Interviewer: The target is an archaeal ArnR1-like winged helix-turn-helix domain-containing protein: MSGRRTPYEIYWEILVFCKTPRSFTGIINRCDLNSKTGQEYLEFLVTRGYLLKVLAGEKTTYAATERAPEYIALFSRLYQNLFETVPGFRL

The starting nanobody, numbered sequentially, is: EVQLVESGGGLVRAGGSLRLSCAASLRPSDFEYYSFGWFRQDPGKEREFVAAIIVAVDLISYPDSVKGRFTISKDNARNAVYLQMNNLKPEDTAVYYCAVSKRLIGRRGRFDYWGQGTQVTVSS

Co-folded model of the target and the binder:
């Protein structure tokens, strides 16, 4: 049985992938999300200012905003510190 | 699917050095989106974490057993990671595996794809 990703890990994956503009389908496929949860994650990140939803005619893409690099770097550092420094933690 | 090919293993005397290479079958534009790890395993035992890099942010980690002796590095242009192993000890003898993940690595201990491994043998 594999562990489930926390929402914060999923935010990280979406924001890293969206450093370049991506379609909804591209994001859910890359991040292993279903359409319902994918929509919820993207709407949240747009609402919080981490993603920008861009409508070009009938095409919709999502791109990481200037706020995303700080989240990506800070969460990566926190995650690494938690596992590198905690005795008995298994990889 | 990502294929990984390790190379650079061999026999070395204690105190010596080896450099392992891991080539990944990725598009160069995708390399940044992955994290890589090196693991080692003795027969009949579980794989032991040796080194990792989160490429997107250049964050690197090592366990205490190799810290200061081993160095992981990357080459984006070659889609490769390396493990420089210095001051080798007999207890470093193992099959060394490269691994890659599209996930933020650490807590889960899961990597999506693994290489076939390369043998490192350190004689007294």
């Amino acid at each position: 049985m594999s562990g489930r990703r926390t929402p914060y890990e999923i935010y990280w994956e979406i924001l890293v992938f969206c450093k370049t503009p991506r379609s909804f389908t591209g994001i859910i496929n890359r991040c292993d999300l279903n359409s319902k949860t994918g929509q919820e994650y993207l709407e949240f990140l747009v609402t919080r200012g981490y993603l920008l939803k861009v409508l070009a005619g009938e095409k919709t893409t999502y791109a990481a905003t200037e706020r995303a690099p700080e989240y990506i770097a800070l969460f990566s550092r926190l995650y690494q510190n938690l596992f590198e420094t905690v005795p008995g933690f298994r990889l | 699917e990502v294929q990984l090919v390790e190379s650079g293993g061999g026999l070395v005397r204690a105190g010596g050095s080896l450099r392992l290479s891991c080539a990944a079958s990725l598009r160069p534009s995708d390399f940044e989106y992955y994290s890589f790890g090196w693991f080692r395993q003795d027969p009949g035992k579980e794989r032991e974490f040796v080194a990792a890099i989160i490429v997107a942010v250049d964050l690197i980690s090592y366990p205490d057993s190799v810290k200061g002796r081993f160095t992981i590095s990357k080459d984006n242009a070659r889609n490769a990671v390396y493990l420089q192993m210095n001051n080798l000890k007999p207890e470093d003898t193992a099959v060394y595996y490269c691994a890659v993940s599209k996930r933020l690595i650490g807590r889960r201990g899961r990597f999506d794809y693994w290489g076939q491994g390369t043998q490192v043998t350190v004689s007294s």

All structures and binding effects here are predicted, not measured.

How would you characterise the impact of L59R+R110E on the bound state?

Designer: It is predicted to be destabilised, so the starting design remains the parent sequence. In CDR2, L59 rests against the target's S76, R77 and Q80, whereas arginine keeps only Q80. CDR3 position 110 is peripheral either way. The pose shifts, costing the binder's L104 its contacts with target F75 and Y79.

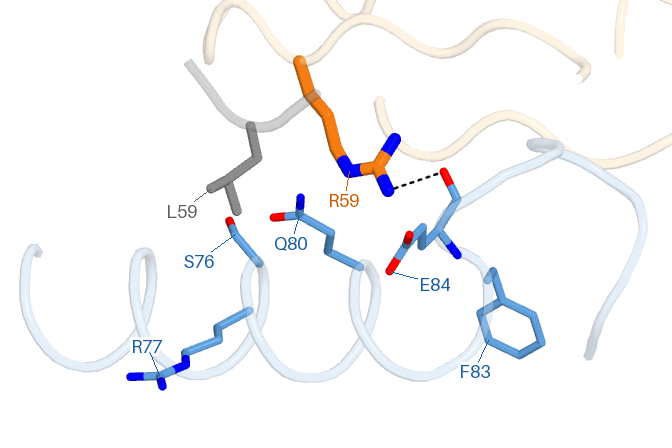
L59R near target S76, R77 and Q80, with old side chains gray, new ones orange and target residues blue. Here and below, any dashes link polar atoms that lie close in one sampled model; the description keeps to bonds found in a majority of the models.

Interviewer: Is I54M+L104I worth pursuing for binding?

Designer: No, it is expected to bind worse, with no reliable placement. I54 in CDR2 touches the target's W12, and L104 in CDR3 nestles among W12, F75, S76 and Y79. Both stay hydrophobic, so shape may be the problem.

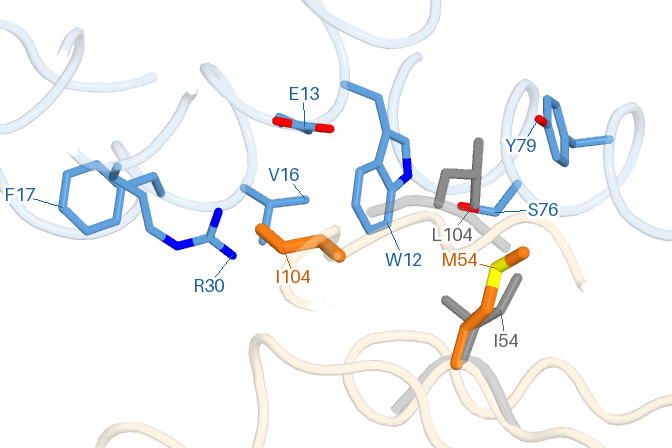
I54M+L104I overlaid on the parent pose, near target W12, S76 and Y79.

Interviewer: Would V57T+I105T bind less well than the parent sequence?

Designer: Yes, much less well in the prediction, and its position is uncertain. V57 in CDR2 leans on target I72 and S76, while I105 in CDR3 grazes Y79. Threonine's hydroxyl may be poorly accommodated beside these largely nonpolar surfaces.

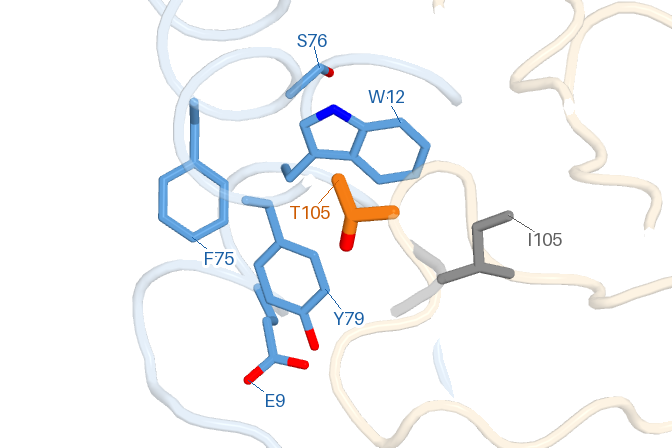
I105T overlaid on the parent pose, near target W12 and Y79.

Interviewer: Does Y33E+L59S+R103E+G106N undermine what the parent sequence does well?

Designer: Yes, severely: no convincing complex is predicted. Y33 in CDR1 covers target V16 and hydrogen-bonds to R22, while R103 in CDR3 forms salt bridges with E13 and D32. Glutamate at 103 would probably repel those acids, though the smaller residue at 59 and the lost glycine could also matter.

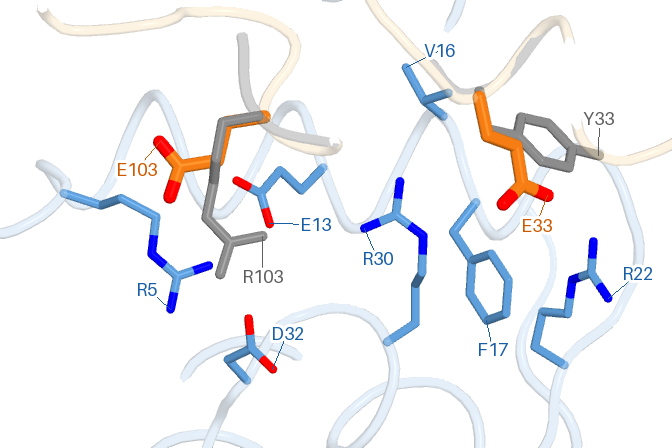
Y33E+R103E overlaid on the parent pose, near target E13, V16, R22 and D32.

Interviewer: Would the binder bind better or worse after K102R+L104E+G106I+R110D?

Designer: Far worse, the prediction suggests, with no dependable pose. K102 in CDR3 pairs with target D32, and arginine retains the charge for that. I suspect L104E more, since it puts an acid where leucine meets aromatic rings, but the edits aren't separated.

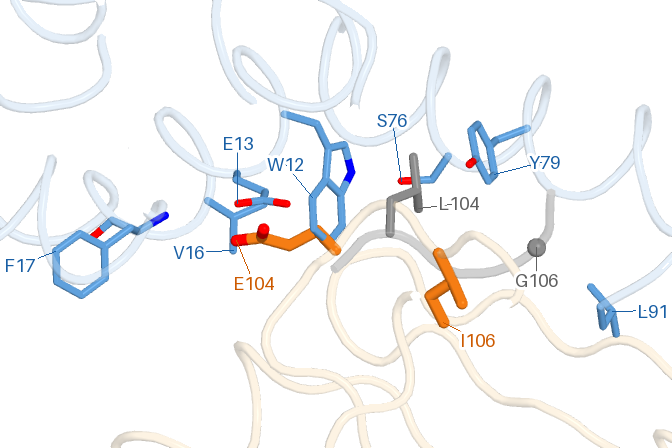
L104E+G106I overlaid on the parent pose, near target W12, E13 and Y79.

Interviewer: What does L104Y+G106L do to the bound state?

Designer: It is predicted to stabilise it, and this mutant becomes the parent sequence. The pose shifts, with Y104 lying against target W12, E13 and V16 and hydrogen-bonding to Y79 through a backbone contact. L106 presses on Y79, which glycine only brushed. Covering more of these helices plausibly helps, though neither edit can claim the gain alone.

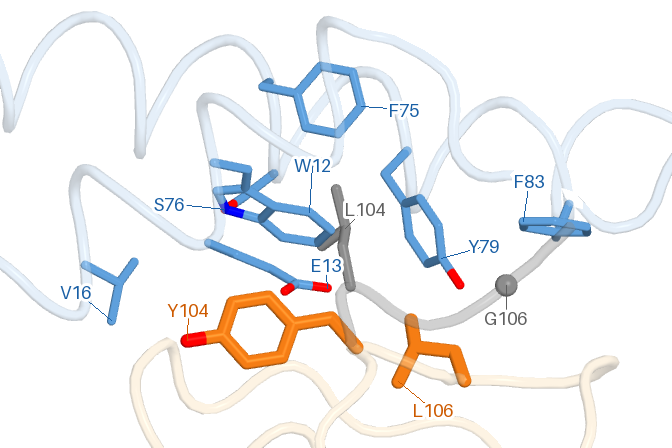
L104Y+G106L near target W12, E13, V16 and Y79.

Interviewer: Is V57W+K102Y worth pursuing?

Designer: No, predicted binding is much worse and the pose is unresolved. V57 now only skims the target around W12 and I72, but tryptophan may be too bulky there. Tyrosine at 102 also cannot reproduce lysine's salt bridge to target D32.

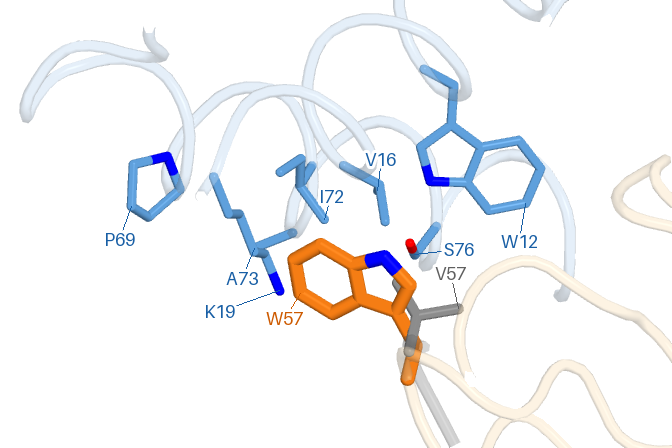
V57W overlaid on the parent pose, near target W12, V16 and I72.

Interviewer: Would I54L+R107K bind less well than the parent sequence?

Designer: Yes, far less well by prediction, without a credible placement. I54 now contacts target Y79, and R107 in CDR3 hardly reaches F83 and E84. The contacts don't explain such a large loss from conservative edits.

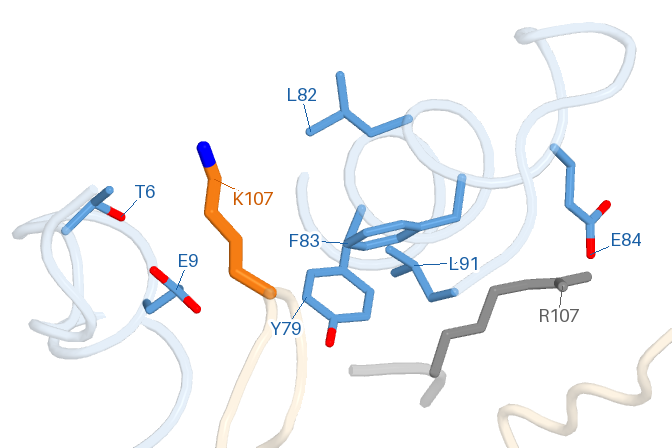
R107K overlaid on the parent pose, near target Y79, F83 and E84.

Interviewer: Does D30Q+R103G+Y104W+L106W undermine the parent sequence?

Designer: Yes, expected binding drops sharply, and the pose is doubtful. The binder's D30, in CDR1, pairs with the target's R30, and R103 with the target's E13 and D32. Both charges disappear, while the tryptophans may crowd the surface around W12 and Y79.

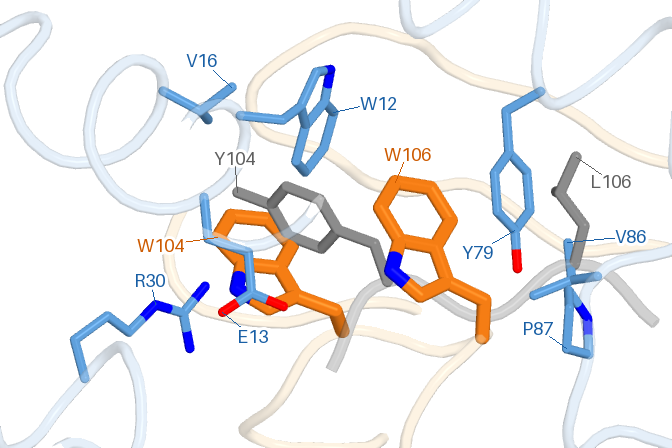
Y104W+L106W near target W12, E13, V16 and Y79.

Interviewer: Is binding better or worse after D30Y+R103S?

Designer: Much worse in the model, again with no trustworthy pose. This removes the same salt bridges while leaving 104 and 106 alone. Losing those pairings with nothing to compensate is a plausible cause, but I can't apportion it between the positions.

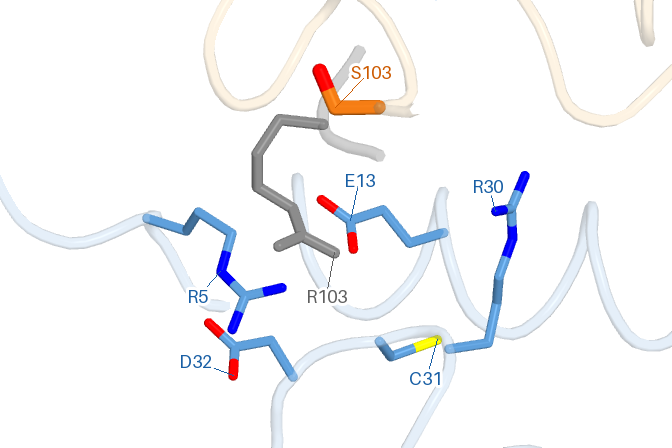
R103S near target R5, E13 and D32.

Interviewer: How does Y33F+I54V affect the bound state?

Designer: Its predicted stability is about the same, and the parent sequence stays. F33 still covers target V16 and F17 but loses the hydrogen bond to R22, suggesting the ring matters more than the hydroxyl. The shorter V54 scarcely reaches Y79. New contacts from the binder's L59 and I105 in the shifted pose may compensate.

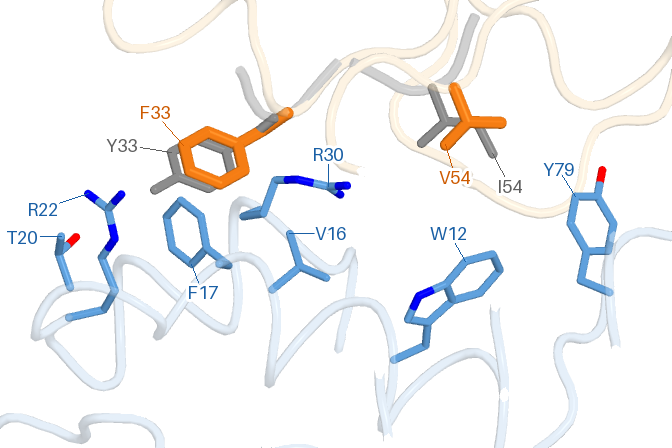
Y33F+I54V near target V16, F17, R22 and Y79.

Interviewer: Is Y33W+L59W worth pursuing for binding?

Designer: No, it is predicted to bind far worse and finds no clear pose. Y33 fits against target V16, F17 and R30, and L59 against W12, S76 and Q80. Either site may lack room for tryptophan's double ring.

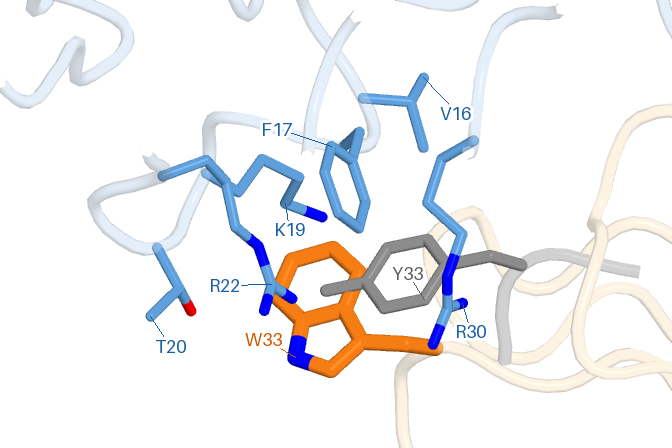
Y33W near target V16, F17, R22 and R30.

Interviewer: Would P28T+L59I+Y104L+L106G bind less well than the parent sequence?

Designer: Yes, predicted binding is far weaker. Position 28 in CDR1 makes no lasting contact either way, and I59 still reaches target S76 and Q80. The other edits restore starting residues: L104 returns to W12, F75 and Y79, giving up E13 and V16, and G106 loses its hold on Y79. Undoing the earlier gain probably contributes.

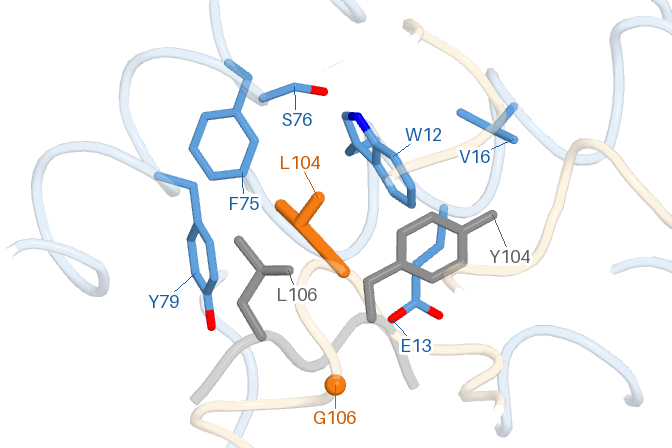
Y104L+L106G near target W12, V16, F75 and Y79.

Interviewer: Does Y33A+Y104N undermine the parent sequence?

Designer: Yes, heavily, in the prediction. A33 still touches target F17 but loses V16 and the bond to R22. N104 keeps W12 and hydrogen-bonds to E13 and R30, yet also leaves V16. The new polar contacts apparently cannot replace the lost hydrophobic cover.

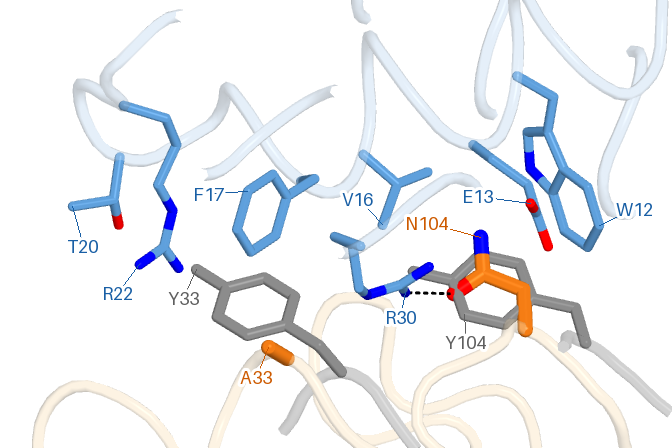
Y33A+Y104N near target W12, E13, V16 and F17.

Interviewer: Would it bind better or worse after Y33R+A56R+L59I+I60L?

Designer: Far worse, as modelled, with no settled pose. Y33 borders target R22 and R30, and A56 in CDR2 lies close to K19, so the arginines may be repelled. The edits at 59 and 60, near target Q80, are chemically milder but can't be cleared.

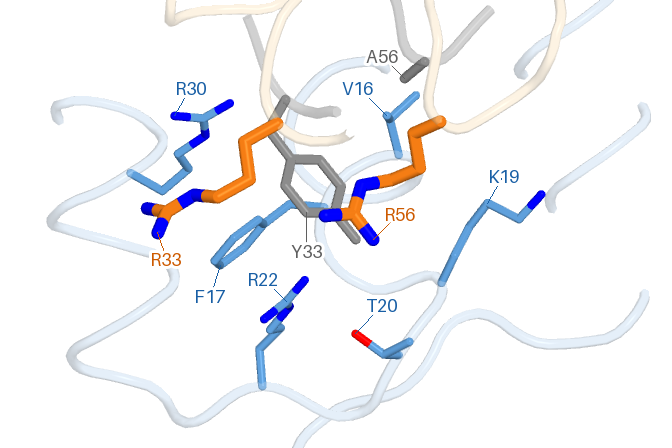
Y33R+A56R near target K19, R22 and R30.

Interviewer: What is the impact of K102L+Y104H on the bound state?

Designer: Strong destabilisation is predicted, leaving the pose uncertain. Leucine can make neither K102's salt bridge to target D32 nor its hydrogen bond to the N29 backbone. Histidine, smaller and more polar than tyrosine, may cover W12 and V16 poorly.

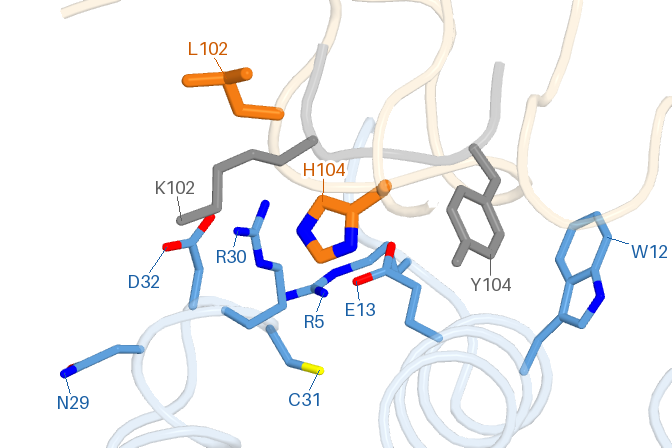
K102L+Y104H overlaid on the parent pose, near target W12, N29 and D32.

Interviewer: Is Y34S+L59V+R103Y+Y104L worth pursuing?

Designer: Yes, it is predicted to bind better and becomes the parent sequence. S34 in CDR1 gives up tyrosine's contact with target R30, while V59 keeps S76 and Q80. Y103 rests on D32, and L104 on E13 and V16. In the shifted pose, the binder's R107 takes over R103's salt bridges to E13 and D32, and I105 gains R5 and E9. That rearrangement may explain why losing R103 and Y104 is tolerated in this combination.

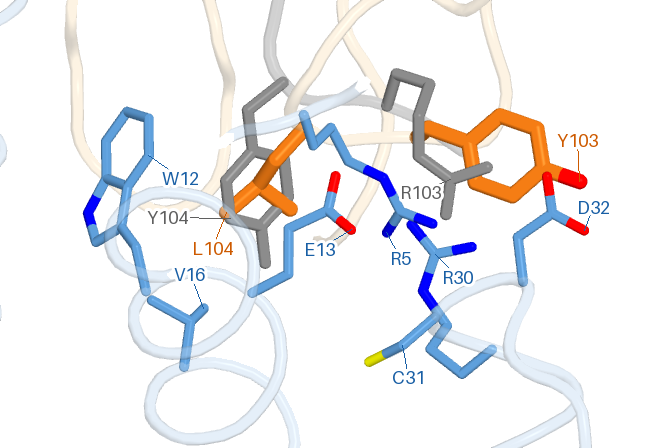
R103Y+Y104L near target E13, V16 and D32.

Interviewer: Would Y33Q+R107V bind less well than this parent sequence?

Designer: Yes, the predicted loss is large. Q33 keeps target F17 and hydrogen-bonds to the V16 backbone, but no longer packs against V16 or bonds to R22. V107 finds W12 and F75 as the pose moves, yet cannot pair with E13 and D32. Both the lost ring and the lost charge could contribute.

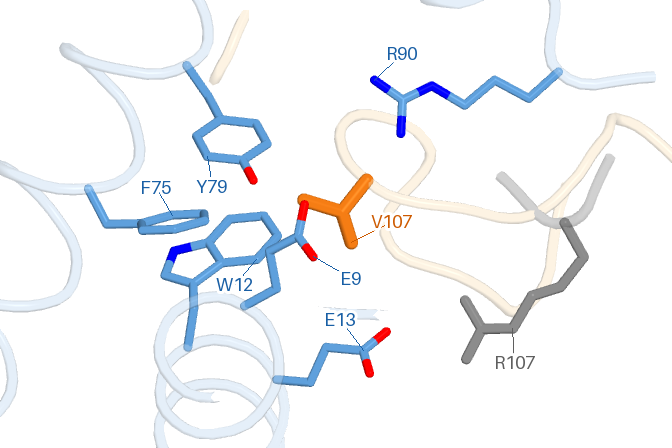
R107V near target W12, E13 and F75, with the parent binder overlaid on the new pose.

Interviewer: Does A52D+L104K undermine the parent sequence?

Designer: Yes, predicted binding falls steeply, with no reliable pose. A52 in CDR2 touches target F89, and L104 lies on E13 and V16. Lysine might pair with E13, but both edits put charges against hydrophobic residues, which is probably costly.

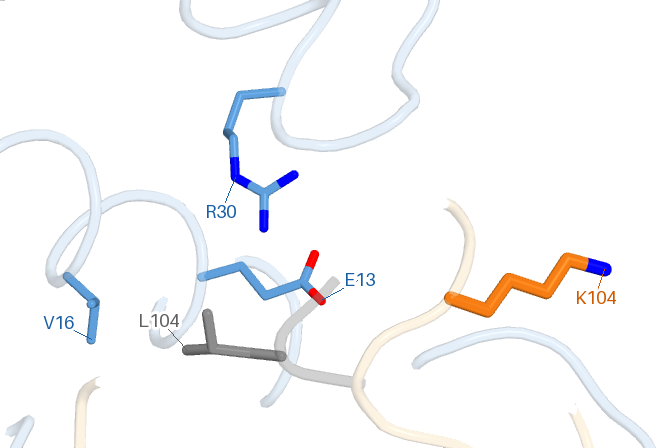
L104K overlaid on the parent pose, near target E13, V16 and R30.

Interviewer: Which design comes out best overall?

Designer: The one carrying Y34S+L59V+R103Y+G106L relative to the start, with 104 back at leucine. Its predicted binding is far better than the starting design's, though confidence in the interface is only moderate. Its sequence is: EVQLVESGGGLVRAGGSLRLSCAASLRPSDFEYSSFGWFRQDPGKEREFVAAIIVAVDVISYPDSVKGRFTISKDNARNAVYLQMNNLKPEDTAVYYCAVSKYLILRRGRFDYWGQGTQVTVSS

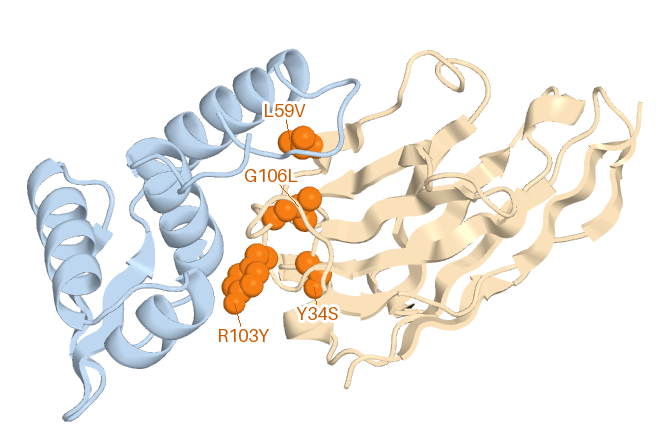
The final complex, with the target pale blue, the binder pale orange and side chains differing from the start as orange spheres.

Interviewer: What does this target want from a binder?

Designer: The predictions favor hydrophobic cover over its helices, with a charged partner alongside. On the binder, that means tyrosine or phenylalanine at 33 over target V16 and F17, and leucine or tyrosine at 104, depending on its neighbours. Aliphatic residues at 54, 57, 59 and 105 cover target W12, S76, Y79 and Q80, while binder A52, L106 and F111 meet target F89.

They also favor an arginine facing target E13 and D32, supplied from 103 or 107 according to the pose, and keeping binder K102 beside target R30. Tryptophan at the contact positions, polar or charged replacements at 33 and 104, and removal of that arginine without a substitute all accompany poorer predicted binding. Since every mutant combines edits, these preferences remain inferences.